# A minibinder against a Mobiluncus MmcQ/YjbR protein

A tryptophan on a β-strand, with other aromatic rings around it, marks this site on the target, an MmcQ/YjbR family DNA-binding protein from Mobiluncus. Its partner is a helical minibinder of 63 residues. All structures and changes in binding described here are computed, not measured.

Target sequence: MKAEELWDQARAVALELPGAEPWVYSPQWEAVKVCGKWFAVMVEVRDTPVVNLAVLPEDGLALTQRYAEITPGWHMNKDRWISVHPGGEVDLDLLKELVEESYLNVVSRLPKLVRQKLARHSNIHQPRR

Starting binder: NLFKELLKKLKPYLSPEQLKQLEKSYEEFKKDFEENSDGSNPAYVAVTTFQFAKRQAKILKKQ

That tryptophan is the target's Trp29, initially touched by binder Phe29 and Phe33 on helix 2 and Val45 on helix 3. Every mutation is made in the binder, and each variant is compared with the working design, the best so far.

## Phe29Tyr and Asn36Asp

On helix 2, Phe29 rests against target Trp23, Tyr25, Trp29 and Trp38. Binder Asn36 touches target Trp38, Met76 and Trp81 and pairs backbones with Asn77.

The model suggests that these mutations leave affinity far lower than before. No reliable complex emerges, so contacts cannot show which is responsible, and both are dropped.

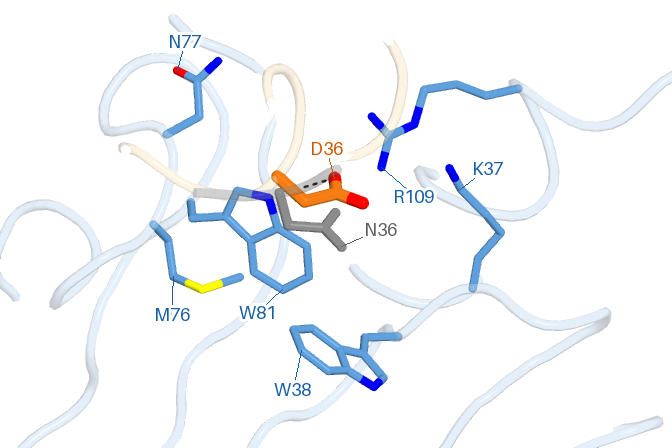
Asn36Asp, with the old side chain gray and the new one orange, near target Lys37, Trp38 and Trp81 in blue. Throughout, dashed lines are the polar contacts of just the one model drawn; a bond that most other predictions lack is treated as absent in the text.

## Asp38Gly and Ile59Asn

Asp38, in the loop after helix 2, touches target His75 and Met76, pairs backbones with His75 and forms a salt bridge with Lys78. Binder Ile59, on helix 3, has no steady partner.

The change seems to help predicted binding, and both mutations are kept. The binder shifts: the backbones of its Gly38 and Ser37 hydrogen-bond to target Asn77, and its Asn36 bonds to the backbone of target Trp38. Glycine may allow a better loop shape, though its effect is not isolated.

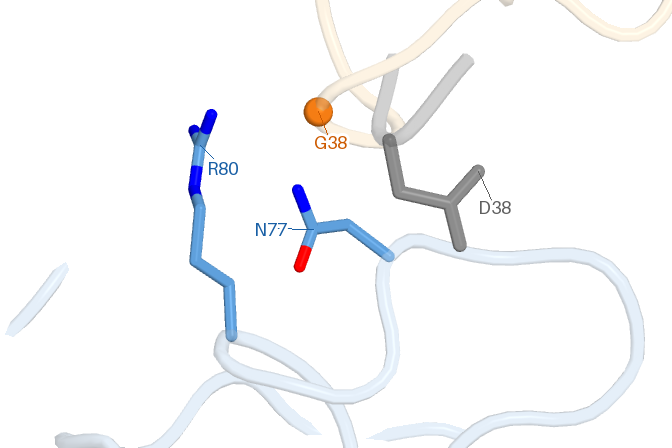
Asp38Gly near target Asn77 and Arg80, with the old binder laid onto the new pose.

## Phe50Val

Phe50, on helix 3, makes no lasting contact with the target.

It would seem that Phe50Val leaves predicted affinity about where it was, and it is not adopted. Valine makes none either, and although some contacts elsewhere rearrange, the position probably lies outside the interface.

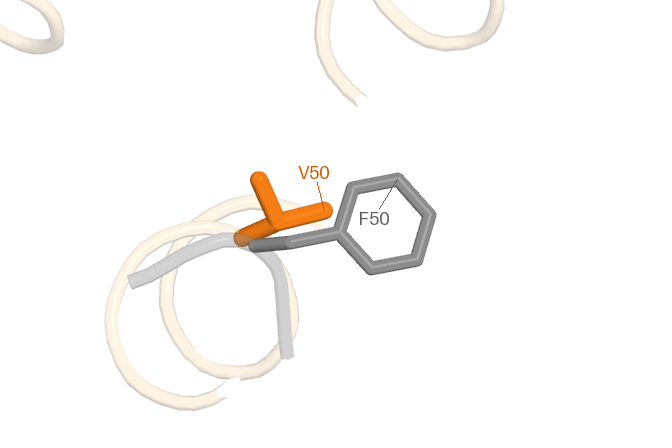
Phe50Val, with no target residue close enough to draw.

## Asn36Asp, Tyr44Ala and Gln51Glu

Asn36 lies against target Trp38, bonds to its backbone and also links to Trp81. On helix 3, Tyr44 hydrogen-bonds to target Trp29 and touches His75, while binder Gln51 has no steady partner.

After these mutations, the binder is predicted to bind far more tightly, and this becomes the working design. Asp36 keeps the bond to target Trp38 and adds a salt bridge with Lys37; binder Ala44 and Glu51 make no steady contact. Binder Asp32 gains a hydrogen bond to target Tyr25, and binder Phe33 reaches target His75. Removing the bulky tyrosine may let helix 2 settle better, but no single mutation can take the credit.

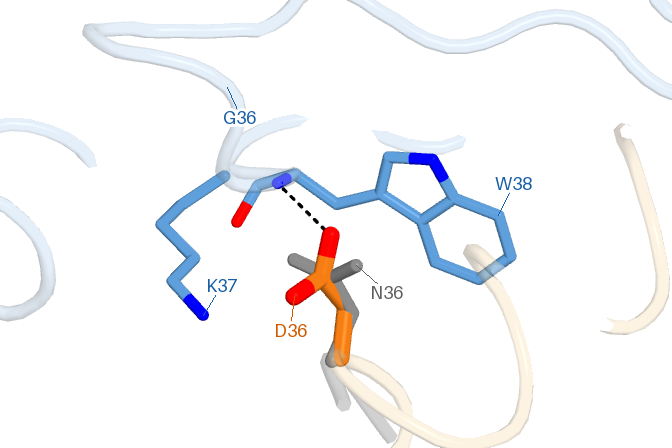
Asn36Asp beside target Gly36, Lys37 and Trp38.

## Glu28Ile, Phe33Gln and Arg55Val

On helix 2, Glu28 grazes target Trp23 and Tyr25, and binder Phe33 nestles among target Trp29, Trp38 and His75. On helix 3, Arg55 touches target Gln28 and forms salt bridges with Glu44 and Asp47.

This variant is predicted to be a far weaker binder than the working design and is discarded. The model cannot place it reliably; losing the ring, the positive charge or both could explain that.

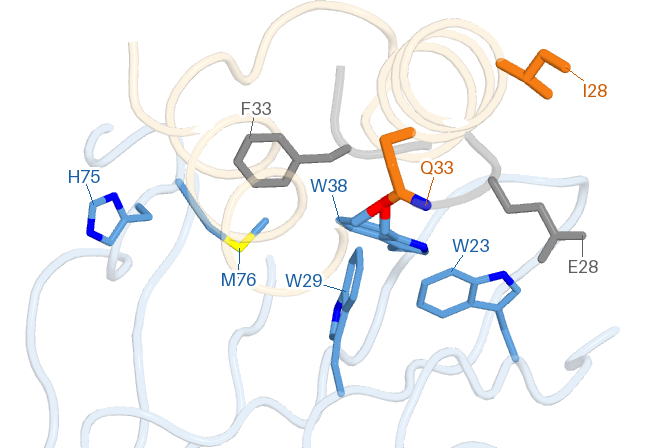
Phe33Gln and Glu28Ile with target Trp23, Trp29, Trp38 and His75.

## Phe52Met

Phe52, on helix 3, presses against target Tyr25, Ser26 and Trp29.

With Phe52Met, computed affinity falls steeply, so phenylalanine stays. Methionine reaches only target Ser26, the binder shifts, and its Asp32 loses target Tyr25 and Lys33. A flexible chain apparently cannot replace a flat, rigid ring against these aromatic neighbors.

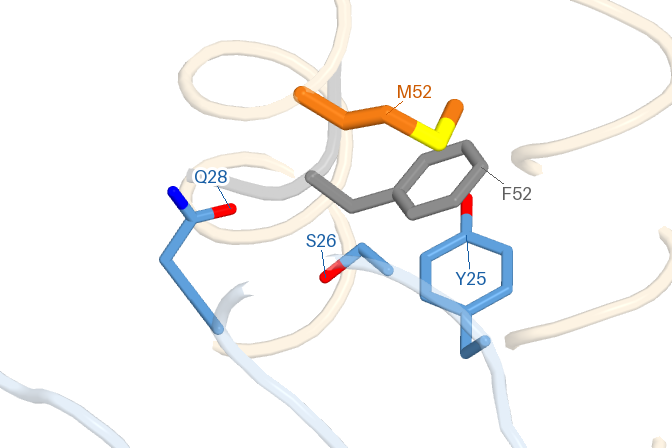
Phe52Met near target Tyr25, Ser26 and Gln28, with the old binder laid onto the new pose.

## Gly39Val

Gly39, in the binder's loop, only brushes target Asn77.

The model suggests that Gly39Val leaves affinity higher than before, and it joins the working design. Valine rests on target Met76, and the gain probably comes from burying these nonpolar side chains against each other.

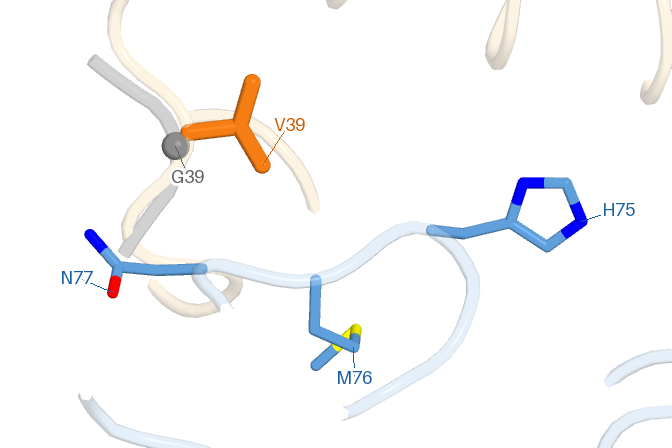
Gly39Val beside target His75, Met76 and Asn77.

## Asp36Asn and Thr49Ala

Asp36 pairs with the charge of target Lys37 and bonds to the Trp38 backbone. Binder Thr49, on helix 3, now has no steady partner.

The change seems to do little to predicted binding and is not kept. Asn36 loses the salt bridge but retains the packing and hydrogen bond, suggesting that the charge is dispensable.

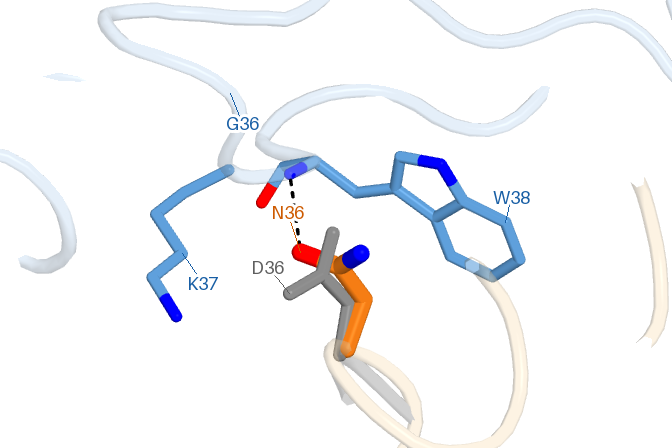
Asp36Asn beside target Gly36, Lys37 and Trp38.

## Asp36Asn, Arg55Gln and Asn59Gln

Asp36 engages target Lys37 and Trp38, and binder Arg55 pairs with target Glu44 and Asp47. Binder Asn59 now touches target Pro27 and hydrogen-bonds to Gln28.

It would seem that these mutations leave predicted affinity lower, so the working design stands. The salt bridges from positions 36 and 55 vanish, Gln59 lacks the hydrogen bond, and binder Gln56 leaves target Ser26. Since Asp36Asn appears tolerated, the helix 3 mutations are the likelier cause.

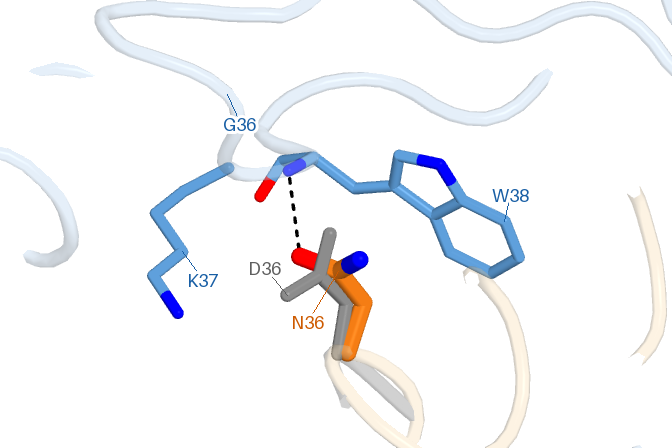
Asp36Asn with target Gly36, Lys37 and Trp38.

## Phe33His

Phe33 sits among the rings of target Trp29, Trp38 and His75.

After Phe33His, the binder is expected to bind far more loosely, and the mutation is dropped. No dependable complex is found. Histidine is smaller and more polar, so this pocket probably needs a hydrophobic ring.

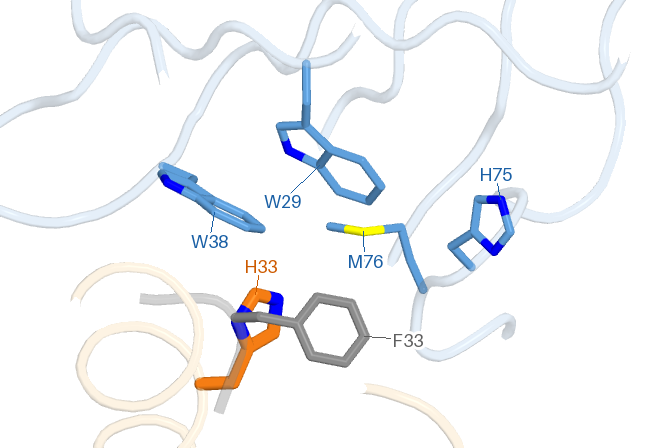
Phe33His among target Trp29, Trp38 and His75, with the variant laid onto the earlier design's pose.

## Phe33His, Asp36Asn and Gln56Val

Phe33 occupies the aromatic pocket, and Asp36 meets target Lys37 and Trp38. On helix 3, Gln56 touches target Ser26.

This variant is modelled as a far weaker binder than the working design and is set aside. His33 touches target Trp29 and Trp38 and bonds to the His75 backbone, but binder Val56 has no partner, and binder Asp32 loses target Tyr25 and Lys33. The new hydrogen bond may not repay the cost of taking histidine out of water.

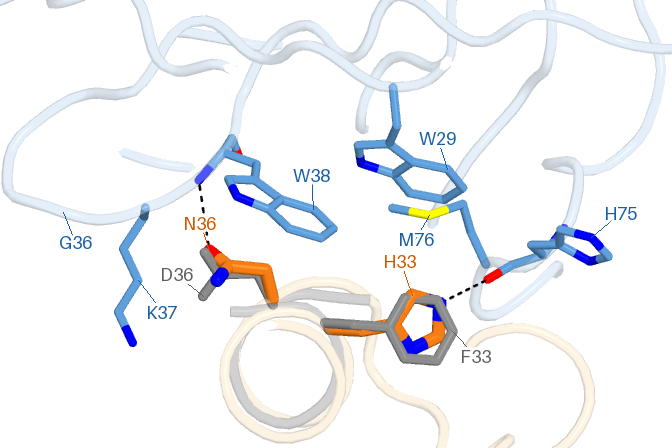
Asp36Asn and Phe33His with target Trp29, Lys37, Trp38 and His75.

## Asp36Trp and Thr48Tyr

Asp36 makes polar links to target Lys37 and Trp38. On helix 3, Thr48 leans on target Trp29 and His75.

With these mutations, predicted affinity falls sharply, and neither is kept. Trp36 reaches target Trp29, Trp38, Val41 and Trp81, and binder Tyr48 meets target Trp74. However, the polar links at position 36 disappear, along with the loop's backbone bonds to target Asn77 and Trp81. The added bulk probably pries the loop away.

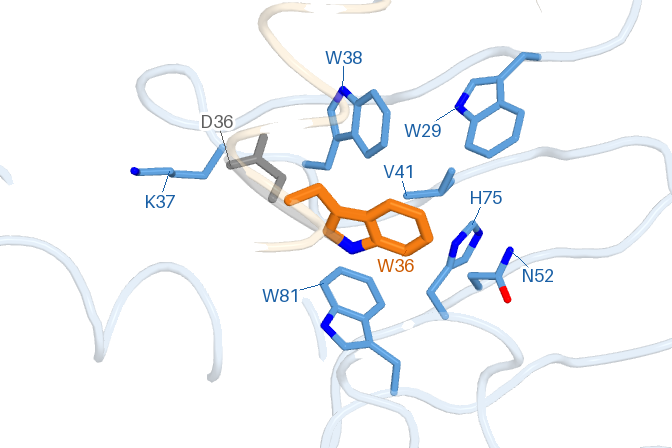
Asp36Trp among target Trp29, Trp38, Val41 and Trp81.

## Glu51Asp and Phe52Arg

Glu51 skims target His75, while binder Phe52 lies against target Tyr25, Ser26 and Trp29.

The model suggests that the pair leaves affinity far lower, and it is discarded. The binder's placement is uncertain, but the methionine result points to the missing ring at position 52.

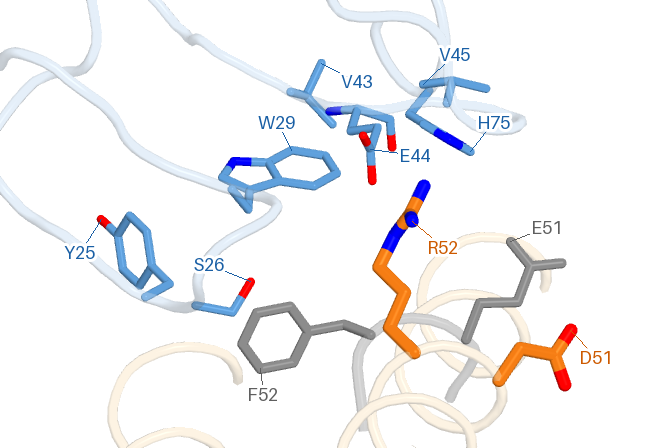
Phe52Arg and Glu51Asp near target Tyr25, Trp29 and Glu44, with the variant laid onto the earlier design's pose.

## Phe33His, Asp36Asn and Ser40Thr

Phe33 and Asp36 both touch target Trp38, among other partners; Ser40, in the binder's loop, has no steady contact.

The change seems to hurt predicted binding badly and is not kept. His33 again bonds to the backbone of target His75, and binder Thr40 finds no partner. Binder Arg55 and Gln56 lose target Asp47 and Ser26, respectively. Phe33His, damaging by itself, is the likeliest cause.

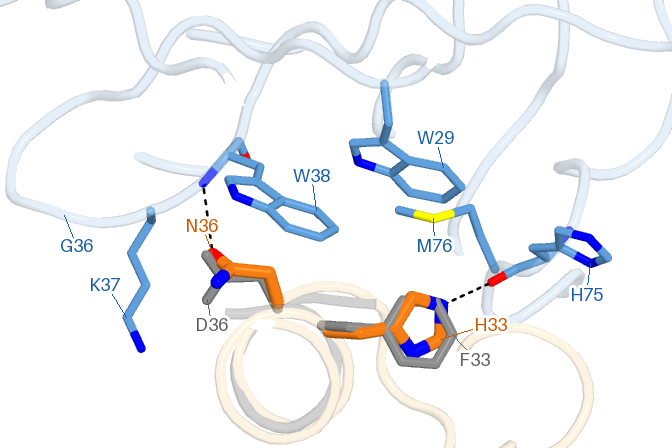
Asp36Asn and Phe33His near target Trp29, Lys37, Trp38 and His75.

## Phe29Val, Asp36Glu and Thr48His

Phe29 rests on target Tyr25 and Trp29, binder Asp36 on target Lys37 and Trp38, and binder Thr48 on target Trp29 and His75.

It would seem that these mutations leave computed affinity far lower, and all are dropped. Without a trustworthy complex the cause stays open, though disturbed packing around target Trp29 is plausible.

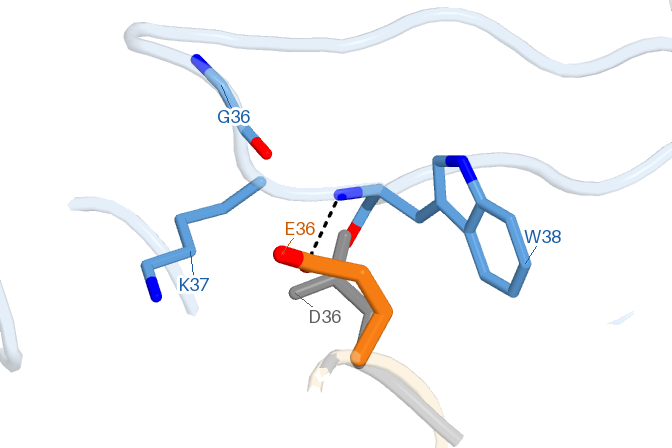
Asp36Glu beside target Gly36, Lys37 and Trp38.

## Glu23Lys, Asp36Asn and Asn59Gln

Glu23, on helix 2, has no steady partner. Asp36 engages target Lys37 and Trp38, and binder Asn59 meets target Pro27 and Gln28.

After these mutations, the binder is predicted to bind more loosely, so the working design stands. Asn36 lacks the salt bridge, Gln59 again misses target Gln28, and binder Arg55 and Gln56 lose target Asp47 and Ser26. Both variants carrying Asn59Gln fare worse, hinting that the longer amide fits poorly, though neither isolates it.

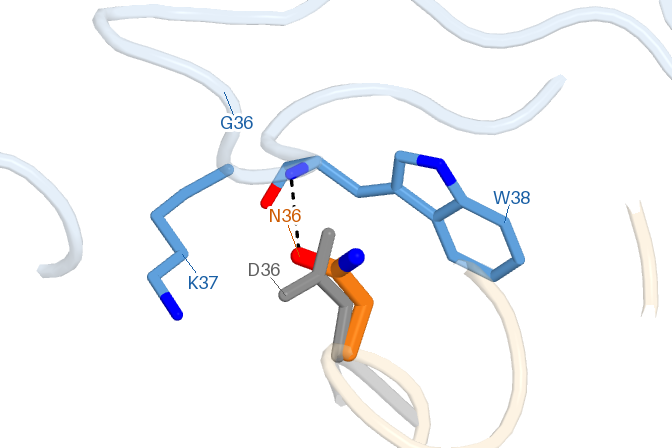
Asp36Asn near target Gly36, Lys37 and Trp38.

## Thr49Ala

Thr49 makes no lasting contact with the target.

The Thr49Ala variant is predicted to bind much like the working design and is not adopted. Alanine has no partner either, and a new salt bridge from binder Glu35 to target Lys37 brings no evident gain. This supports reading Asp36Asn, its earlier companion, as roughly neutral too.

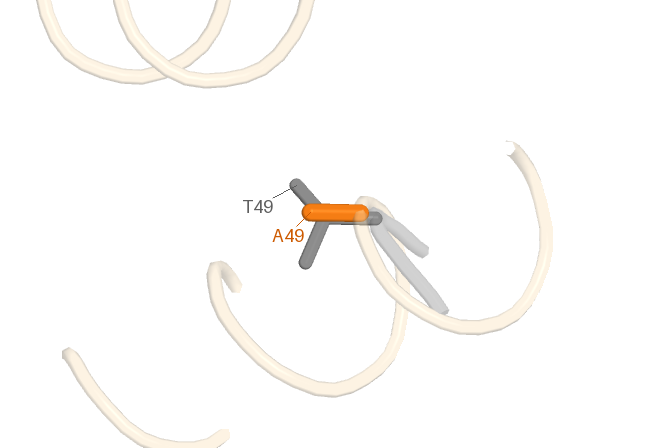
Thr49Ala, with no target residue near enough to draw.

## Phe29Tyr, Gly38Ser and Arg55Lys

Phe29 touches target Tyr25 and Trp29. Binder Gly38 bonds through its backbone to target Asn77, and binder Arg55 pairs with target Glu44 and Asp47.

With these mutations, modelled affinity falls a long way, and none is kept. There is no reliable complex to explain why. Both variants carrying Phe29Tyr fare this way, so a hydroxyl may be unwelcome there, but other mutations accompany it each time.

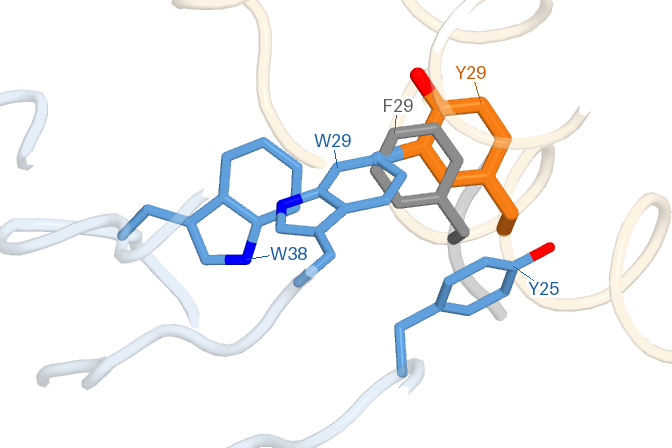
Phe29Tyr near target Tyr25, Trp29 and Trp38.

## The resulting design

The best design overall is the one completed by Gly39Val, which also carries Asn36Asp, Asp38Gly, Tyr44Ala, Gln51Glu and Ile59Asn. It is predicted to bind far better than the start, with a confidently modelled interface.

Final binder: NLFKELLKKLKPYLSPEQLKQLEKSYEEFKKDFEEDSGVSNPAAVAVTTFEFAKRQAKNLKKQ

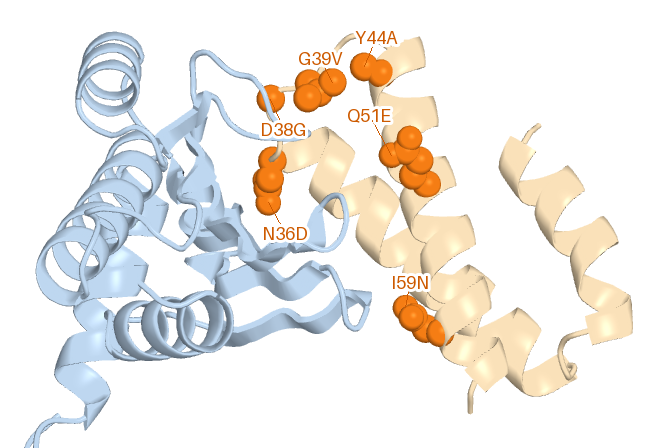
The final complex, with the target pale blue, the binder pale orange and side chains that differ from the start as orange spheres.

## What this target wants

The predictions favor hydrophobic rings around target Trp29. Single mutations support phenylalanine at binder positions 33 and 52; the case for Phe29 rests on combined changes.

Around this core, they favor aspartate or asparagine at binder position 36, bonding to the backbone of target Trp38. The favored loop has Gly38, offering its backbone to target Asn77, and a nonpolar Val39 against target Met76. Binder Asp32 links to target Tyr25 and Lys33. On helix 3, combined changes support Arg55 facing target Glu44 and Asp47, and the binder's short Asn59 facing target Gln28.

The predictions disfavor polar replacements for binder Phe33, flexible or charged ones for Phe52, and bulky rings at positions 36 and 48 together. Positions 49 and 50 tolerate smaller side chains. Extra contacts appear to be a poor trade when they disturb the aromatic core or the loop's backbone hydrogen bonds.